Q: The target is a DUF1007 family protein from Rhizobium rosettiformans.

Target sequence: MKPSCLFFPLALLMLAAPAAAHPDVAASARLVFQLDGNRLTGLTQILGFDQATSRRLTARFDKDQDGTLSDAERAALTRELGDRLSSRDFFLEARLGPEAVKLPPAASVRVDLATGQVTIAADYRWPTALPLNGQSLSLMLRDRDFTIAFRFDPERPAVLSGTPGDCEVSVAPEPSEAYFGGLVIPEILRLTCR

Starting minibinder: QDLADFFFPDETDESIDAALDEAIDAYESGDTSDPDSEFAGFTPEELAAAMIRLMLRLRRRGVRSRAIRRFRRVASRPGKSPRLRRYRRSR

Backbone model:
């Protein structure tokens, strides 16, 4: 590297550069499965945003800066973030064995701010329970525009609720589902109930 | 509606471009020790991801810049980050 000339005026201008742009949004996901034996009755998708994103959202929506959202602030954030995520089906893709599963529309969406983290939860309900029949239910989060980088919560990616049968959960990267020209390898969460 | 505009409502073409330049500088130097930098403590893979995202945001906005040309030169070099190798192959 060769600095051809030292331009002191340019160095001063660089000190004034804004720090508004951020490199990415990251979200961890936890899936709460509502089960009756080997039948799926509901699913809650919980997205927790990274600390930098949570701070930016808090600075924008928590007008009192008291670390909580008023009902009106919560409603505003739920509307603005929730509508945008809902239009993309919360980036959630599901398969039962080899077959794509169409998720029902989210029955409710809610936002919470706790301990400095913004979370958003979408609840899905099957009016007629989905039988798993010993097949794997596969869930993947994929933002094809790569605005949000997803991962499943490494400590607790899934919660089994209701009256689950003999169920197992695994999470692994799936290279065959790579997207964005191979740049991003998504994780797949698999639920199998016997 | 663009999800990036929701998360980054104060961004301008100039601020995204400056952030891309800064990420490239950090990646090429290997120095992420400045605590005032938004890239403080980033690994080379995190910097690669940031550069790709910032470049694509500029492209979606129709921006043509020196920073984008810099990024393309960095991304064309072999033996770097696995993320940059995957990006090169996807072009």
């Amino acid at each position: 590297m060769k600095p051809s000339c030292l331009f002191f005026p340019l160095a001063l201008l660089m000190l004034a550069a804004p720090a508004a742009a951020h490199p990415d949004v990251a979200a961890s996901a936890r899936l709460v499965f509502q089960l009756d034996g080997n039948r799926l009755t509901g699913l809650t998708q919980i997205l927790g945003f990274d600390q930098a994103t949570s701070r930016r959202l808090t600075a924008r929506f928590d007008k009192d800066q008291d670390g909580t959202l008023s009902d009106a602030e919560r409603a505003a954030l739920t509307r603005e973030l929730g509508d945008r995520l809902s239009s993309r089906d919360f980036f959630l893709e599901a398969r039962l064995g080899p077959e794509a599963v169409k998720l029902p529309p989210a029955a409710s969406v809610r936002v919470d701010l706790a301990t400095g983290q913004v979370t958003i939860a979408a609840d899905y309900r099957w009016p007629t329970a989905l039988p798993l029949n010993g097949q794997s239910l596969s869930l993947m989060l994929r933002d094809r525009d790569f605005t949000i980088a997803f991962r499943f919560d490494p400590e607790r990616p899934a919660v089994l609720s209701g009256t689950p049968g003999d169920c197992e959960v695994s999470v692994a990267p799936e290279p065959s589902e790579a997207y964005f020209g191979g740049l991003v390898i998504p994780e797949i969460l698999r639920l199998t109930c016997r | 509606q663009d999800l990036a505009d929701f998360f980054f409502p104060d961004e301008t073409d100039e601020s995204i471009d400056a952030a891309l330049d800064e990420a490239i500088d950090a990646y090429e130097s290997g120095d992420t020790s400045d605590p005032d930098s938004e890239f403080a403590g980033f690994t080379p893979e995190e910097l690669a991801a940031a550069m790709i995202r910032l470049m694509l945001r500029l492209r979606r906005r129709g921006v043509r810049s020196r920073a984008i040309r810099r990024f393309r030169r960095v991304a064309s070099r072999p033996g770097k980050s696995p993320r940059l190798r995957r990006y090169r192959r996807s072009r």

A: All structures and outcomes here are computed predictions, untested by experiment.

Q: The first round changes the binder's first helix: L to G at position 3 and F to H at position 6. L3 lies against target R84, L85, F91, T147 and I148, and F6 against L57, R60, F61, E80, L81 and R84. What happens?

A: The pair is computed to be strongly unfavorable, with no reliable placement of the binder. Losing hydrophobic bulk is a likely cause, and glycine may also loosen the helix. The start remains the working design.

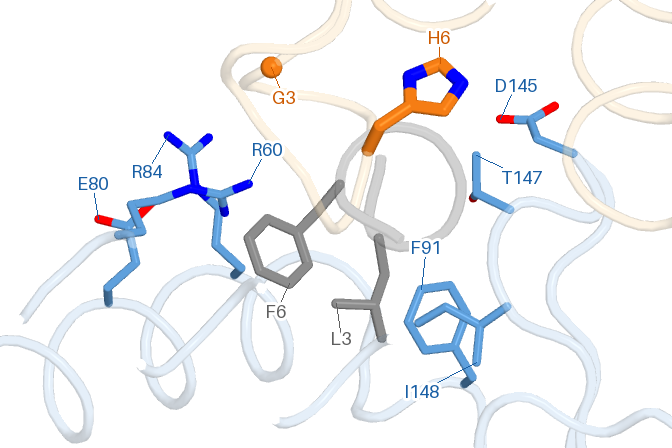
L to G at position 3 and F to H at position 6 near target R84 and F91, with old side chains gray, new ones orange and target residues blue. The close-ups each come from a single predicted structure, whose polar contacts are dashed; the text follows the consensus of the predictions, so the two can differ.

Q: What about R to L at positions 53 and 57, in helix 3? R53 meets target F146 and forms a salt bridge with D24; R57 has no stable partner.

A: The modelled interface deteriorates. L53 touches F146 and F180, L57 grazes F180, and the binder shifts to meet the target's hydrophobic N-terminal stretch. These contacts may not repay the lost salt bridge.

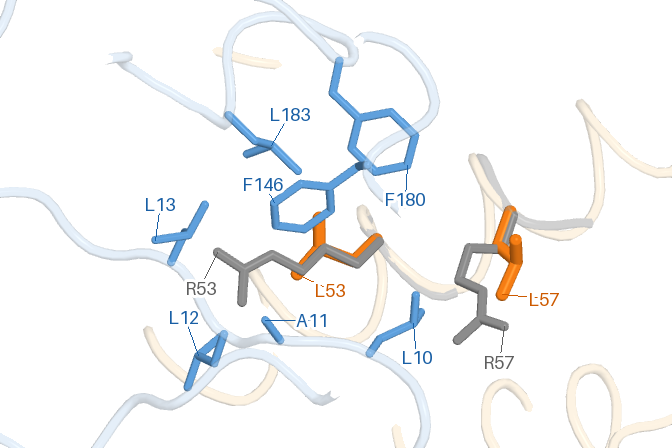
R to L at positions 53 and 57, with target F146, F180 and L183.

Q: Next is I to R at position 52, which rests on target F180 and L183.

A: This is a better predicted binder and becomes the working design. R52 keeps F180, while the pose adjusts and binder A48 picks up L183. Arginine may suit a partly exposed site, laying its stem on the ring with its charge in water.

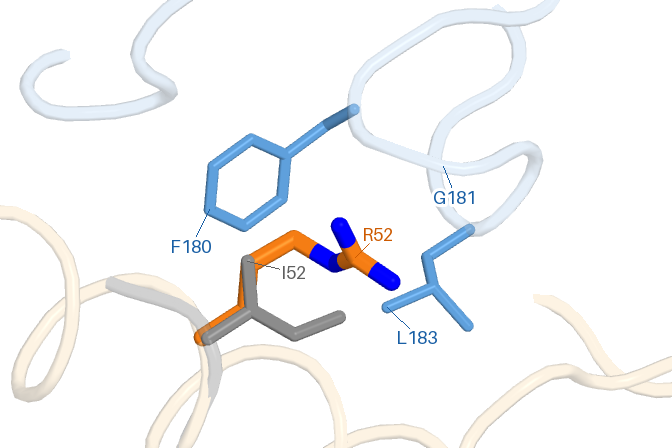
I to R at position 52, with target F180, G181 and L183.

Q: And Q to N at position 1 with R to Y at position 52? Q1 has a backbone hydrogen bond with target R88, and R52 touches F180.

A: That is inferior by the score. Y52 reaches F180, G181 and L183, but N1 only brushes R88 and D145, and binder A48 leaves L183. Either replacement could be responsible.

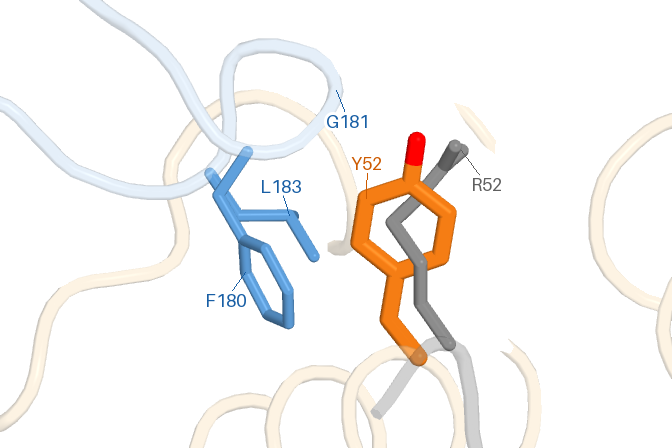
R to Y at position 52, with target F180, G181 and L183.

Q: Now F to P at position 8 and A to V at position 48. F8, in a loop, covers target P23, V25 and R56; A48 meets L183.

A: They are predicted to destabilize the complex severely, and no dependable pose emerges. Proline removes an aromatic ring and constrains the loop, while valine may crowd a close contact.

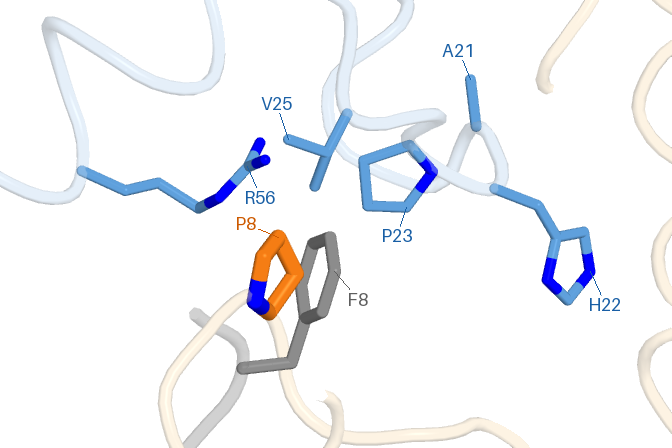
F to P at position 8, with target P23, V25 and R56.

Q: How does P to A at position 9 fare? This loop proline leans on target R60.

A: The modelled interface deteriorates sharply. A9 hardly reaches R60, and the binder moves, separating its F8 from target R56, A48 from L183 and A49 from F146. Proline's rigidity probably helps position the loop.

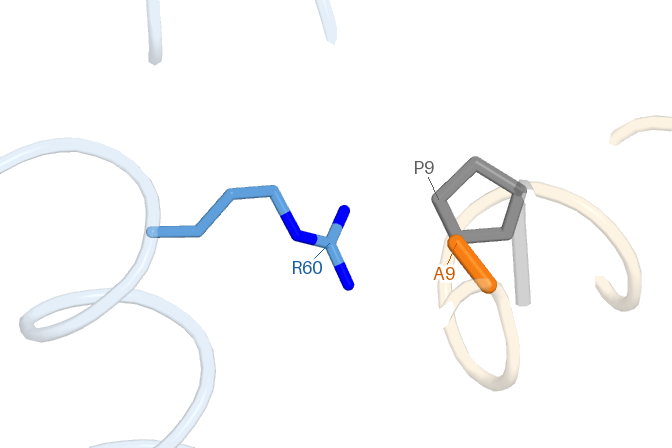
P to A at position 9, with target R60.

Q: What of L to E at position 56, in helix 3, currently without a steady target contact?

A: It gives a much poorer predicted binder. E56 finds no partner either, yet the pose shifts and binder A48, A49 and R52 lose their target contacts. An acid may be unwelcome on this largely hydrophobic face, though the effect appears indirect.

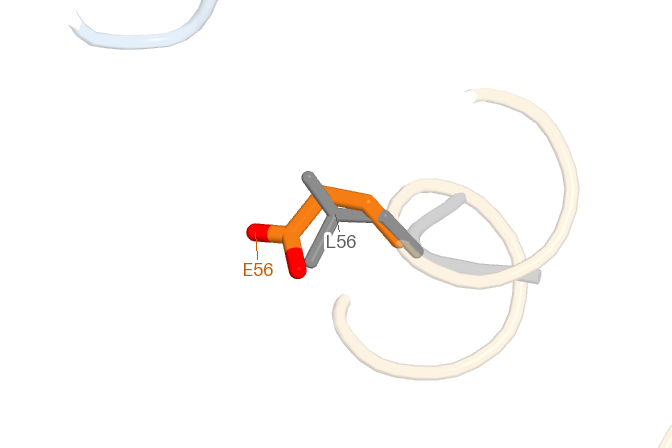
L to E at position 56, with no target residue close enough to show.

Q: Then L to F at position 3 and R to H at position 52? L3 touches target R84, F91, T147 and I148, and R52 touches F180.

A: Together they are computed to be unfavorable. F3 adds L85 and H52 keeps F180, but binder A48 and A49 lose their hold. The larger ring or the shorter histidine might be displacing the binder.

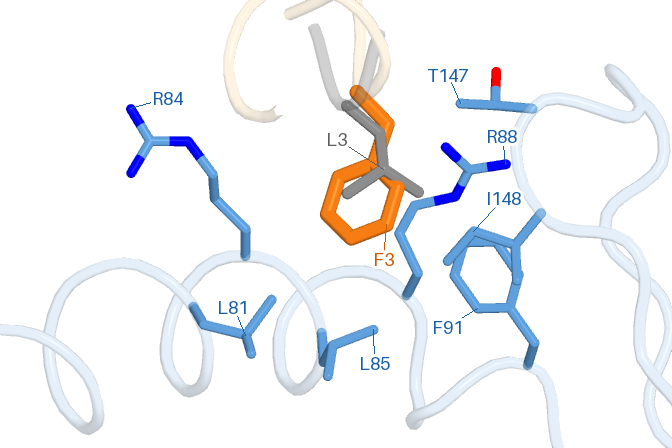
L to F at position 3, with target R84, L85, F91 and I148.

Q: Next come E to Q at position 46 and L to Y at position 54, both in helix 3. E46 has no regular partner; L54 touches target H22.

A: The modelled interface improves, so both enter the working design. Neither new residue contacts the target steadily, though the pose shifts and binder R83 reaches L183. The contacts offer no clear explanation.

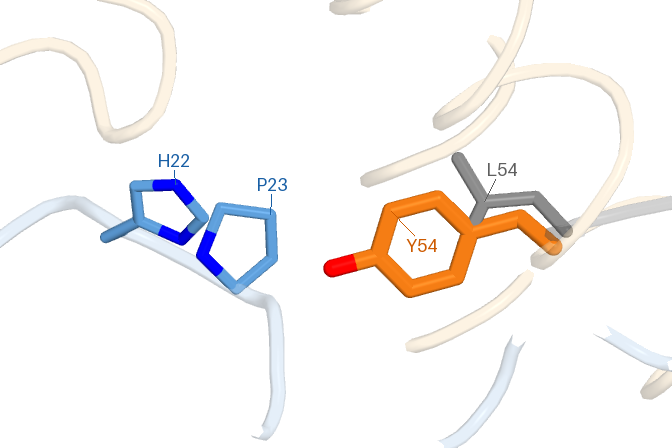
L to Y at position 54, with target H22 and P23.

Q: What about P to D at position 9 with A to K at position 48? P9 rests on target R60, and A48 now only skims L183.

A: The pair is inferior by the score. D9 forms a salt bridge with R60 and K48 lies against L183, but binder Q1 loses its bond to R88, and R83 leaves L183. The new contacts apparently fail to compensate.

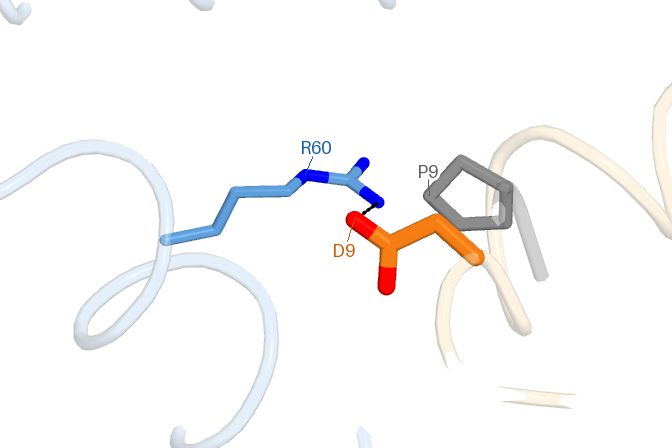
P to D at position 9, with target R60.

Q: And P to D at position 9 alone, replacing that contact with target R60?

A: This too is predicted to destabilize the complex. The salt bridge forms and binder F8 and D10 reach target H22, but the pose shifts and Q1 again loses R88. As with alanine, the likely cost is proline's control of loop shape.

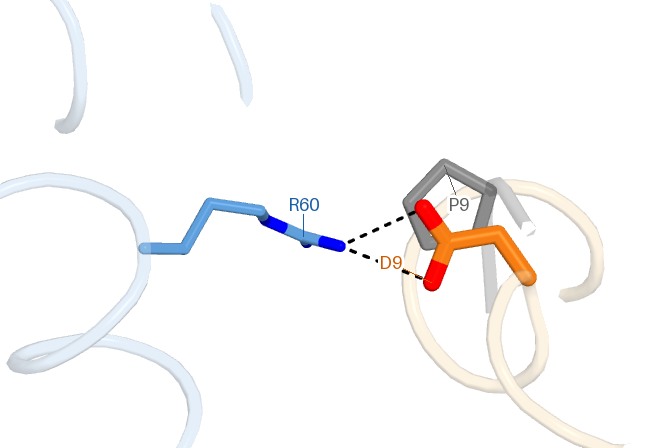
P to D at position 9 on its own, with target R60.

Q: Now S to D at position 15, in helix 2, and R to L at position 88, in helix 5. Neither binder residue holds the target.

A: The result is a poorer predicted binder. Neither gains a partner, while binder L3 loses target R84, and R53 loses F146 and F180. Why is unclear from the contacts.

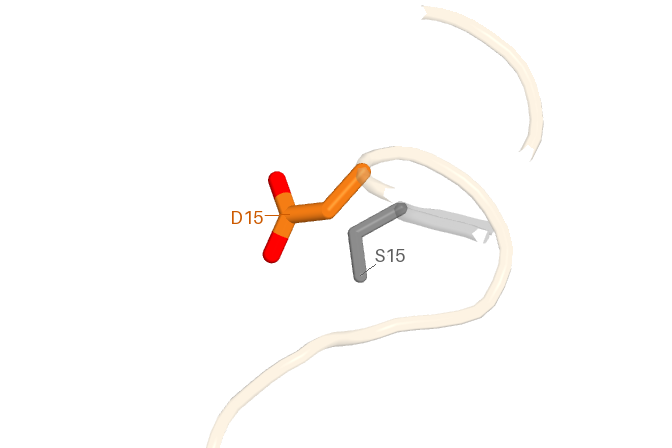
S to D at position 15, with no target residue close enough to show.

Q: What follows from P to D at position 9 with R to T at position 86? P9 touches target R60; R86, in helix 5, has no lasting contact.

A: The modelled interface deteriorates. The binder takes a different pose, with D9 paired to R60 and T86 hydrogen-bonded to the backbone of target I185. Losing proline may again be the problem.

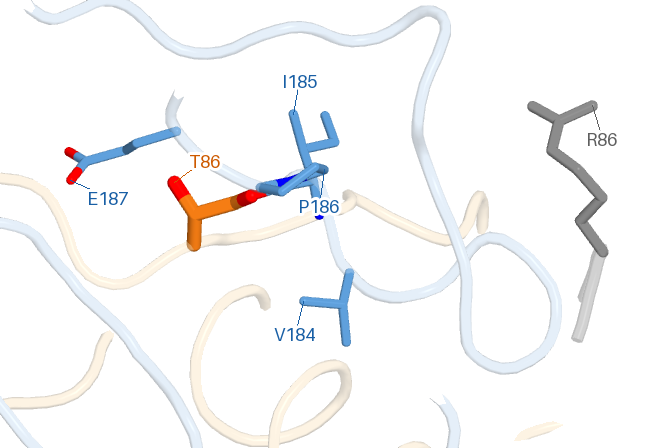
R to T at position 86, with target V184, I185, P186 and E187.

Q: Consider E to H at position 45, in helix 3, and I to T at position 68, in helix 4. Neither has a steady target partner.

A: The pair is superior by the score and joins the working design. H45 lies against target L183 and hydrogen-bonds to its backbone, while binder R53 gains a bond to the backbone of F146. T68 makes no stable contact, so histidine is the likelier contributor, though it is not isolated.

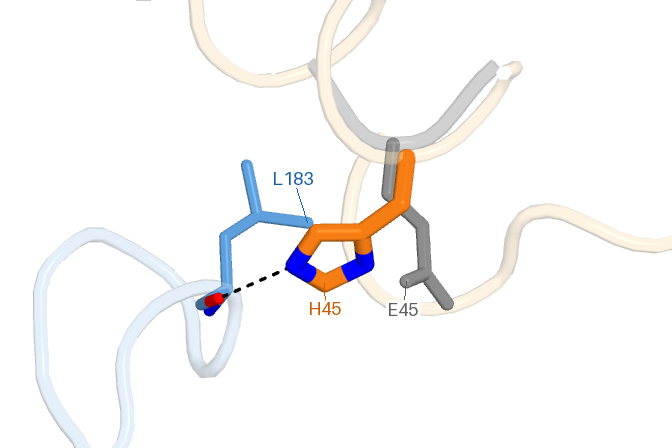
E to H at position 45, with target L183.

Q: What about H to E at position 45 and R to I at position 52? H45 holds target L183, and R52 touches F180.

A: Restoring these starting residues is computed to be highly unfavorable. E45 scarcely meets L183, I52 moves to F146 and L183, and binder R53 loses its bond to F146. This suggests that H45, R52 or both help seat helix 3.

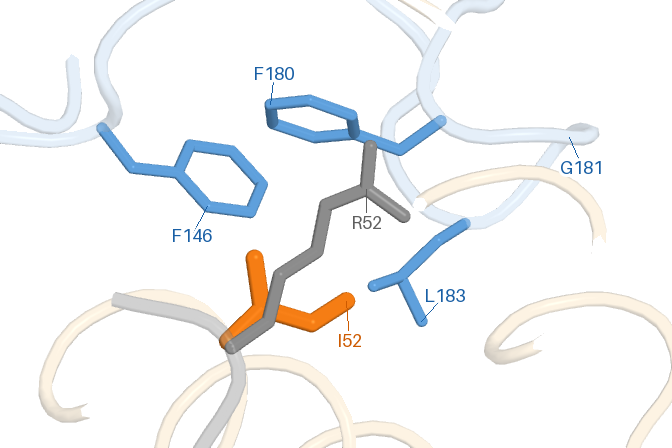
R to I at position 52, with target F146, F180 and L183.

Q: And A to K at position 4 with F to M at position 7, in helix 1? A4 grazes target T147; F7 nestles among V25, F49, T53, L81 and I148.

A: That makes a far poorer predicted binder. K4 touches T147, but M7 retains only V25, and binder L3 slips from R84 and T147. Methionine probably fills this hydrophobic pocket less well than a ring.

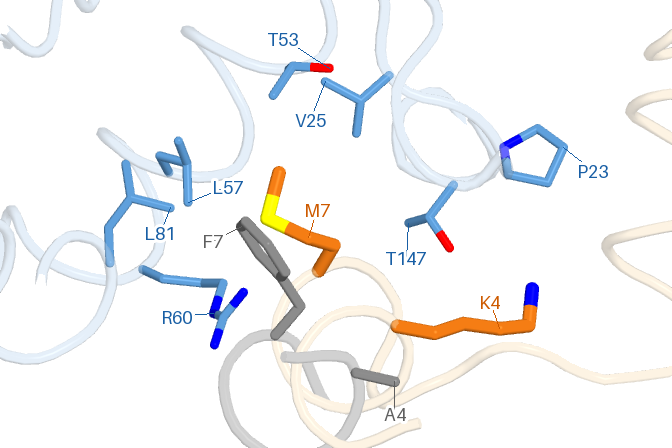
A to K at position 4 and F to M at position 7, with target V25, T53, L81 and T147.

Q: Which design is best overall?

A: The working design, carrying H45, Q46, R52, Y54 and T68. It is far superior to the start by the score, with a confidently predicted interface.

Final sequence: QDLADFFFPDETDESIDAALDEAIDAYESGDTSDPDSEFAGFTPHQLAAAMRRYMLRLRRRGVRSRATRRFRRVASRPGKSPRLRRYRRSR

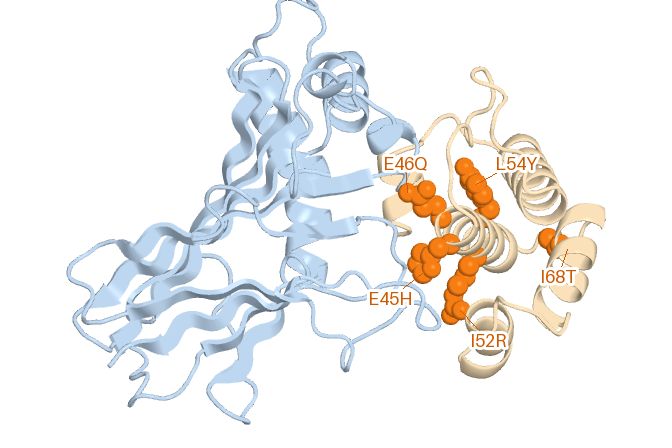
The final complex, with the target pale blue, the binder pale orange and side chains that differ from the start as orange spheres.

Q: What does this target want from a binder?

A: The predictions favor leucine at binder position 3, against target F91 and I148, and phenylalanines at 6, 7 and 8, covering L57, L81, F49 and V25. Proline at 9 is preferred even over a salt bridge to target R60.

On helix 3, they favor histidine at 45 and a small alanine at 48 beside target L183, arginine at 52 on F180, arginine at 53 between D24 and F146, and leucine at 56. Binder R60 also pairs with target D145. Most of these preferences rest on paired replacements, so individual contributions are uncertain.

The models argue against shrinking the hydrophobic anchors, replacing P9, putting an acid at 56, or adding contacts at the expense of existing ones.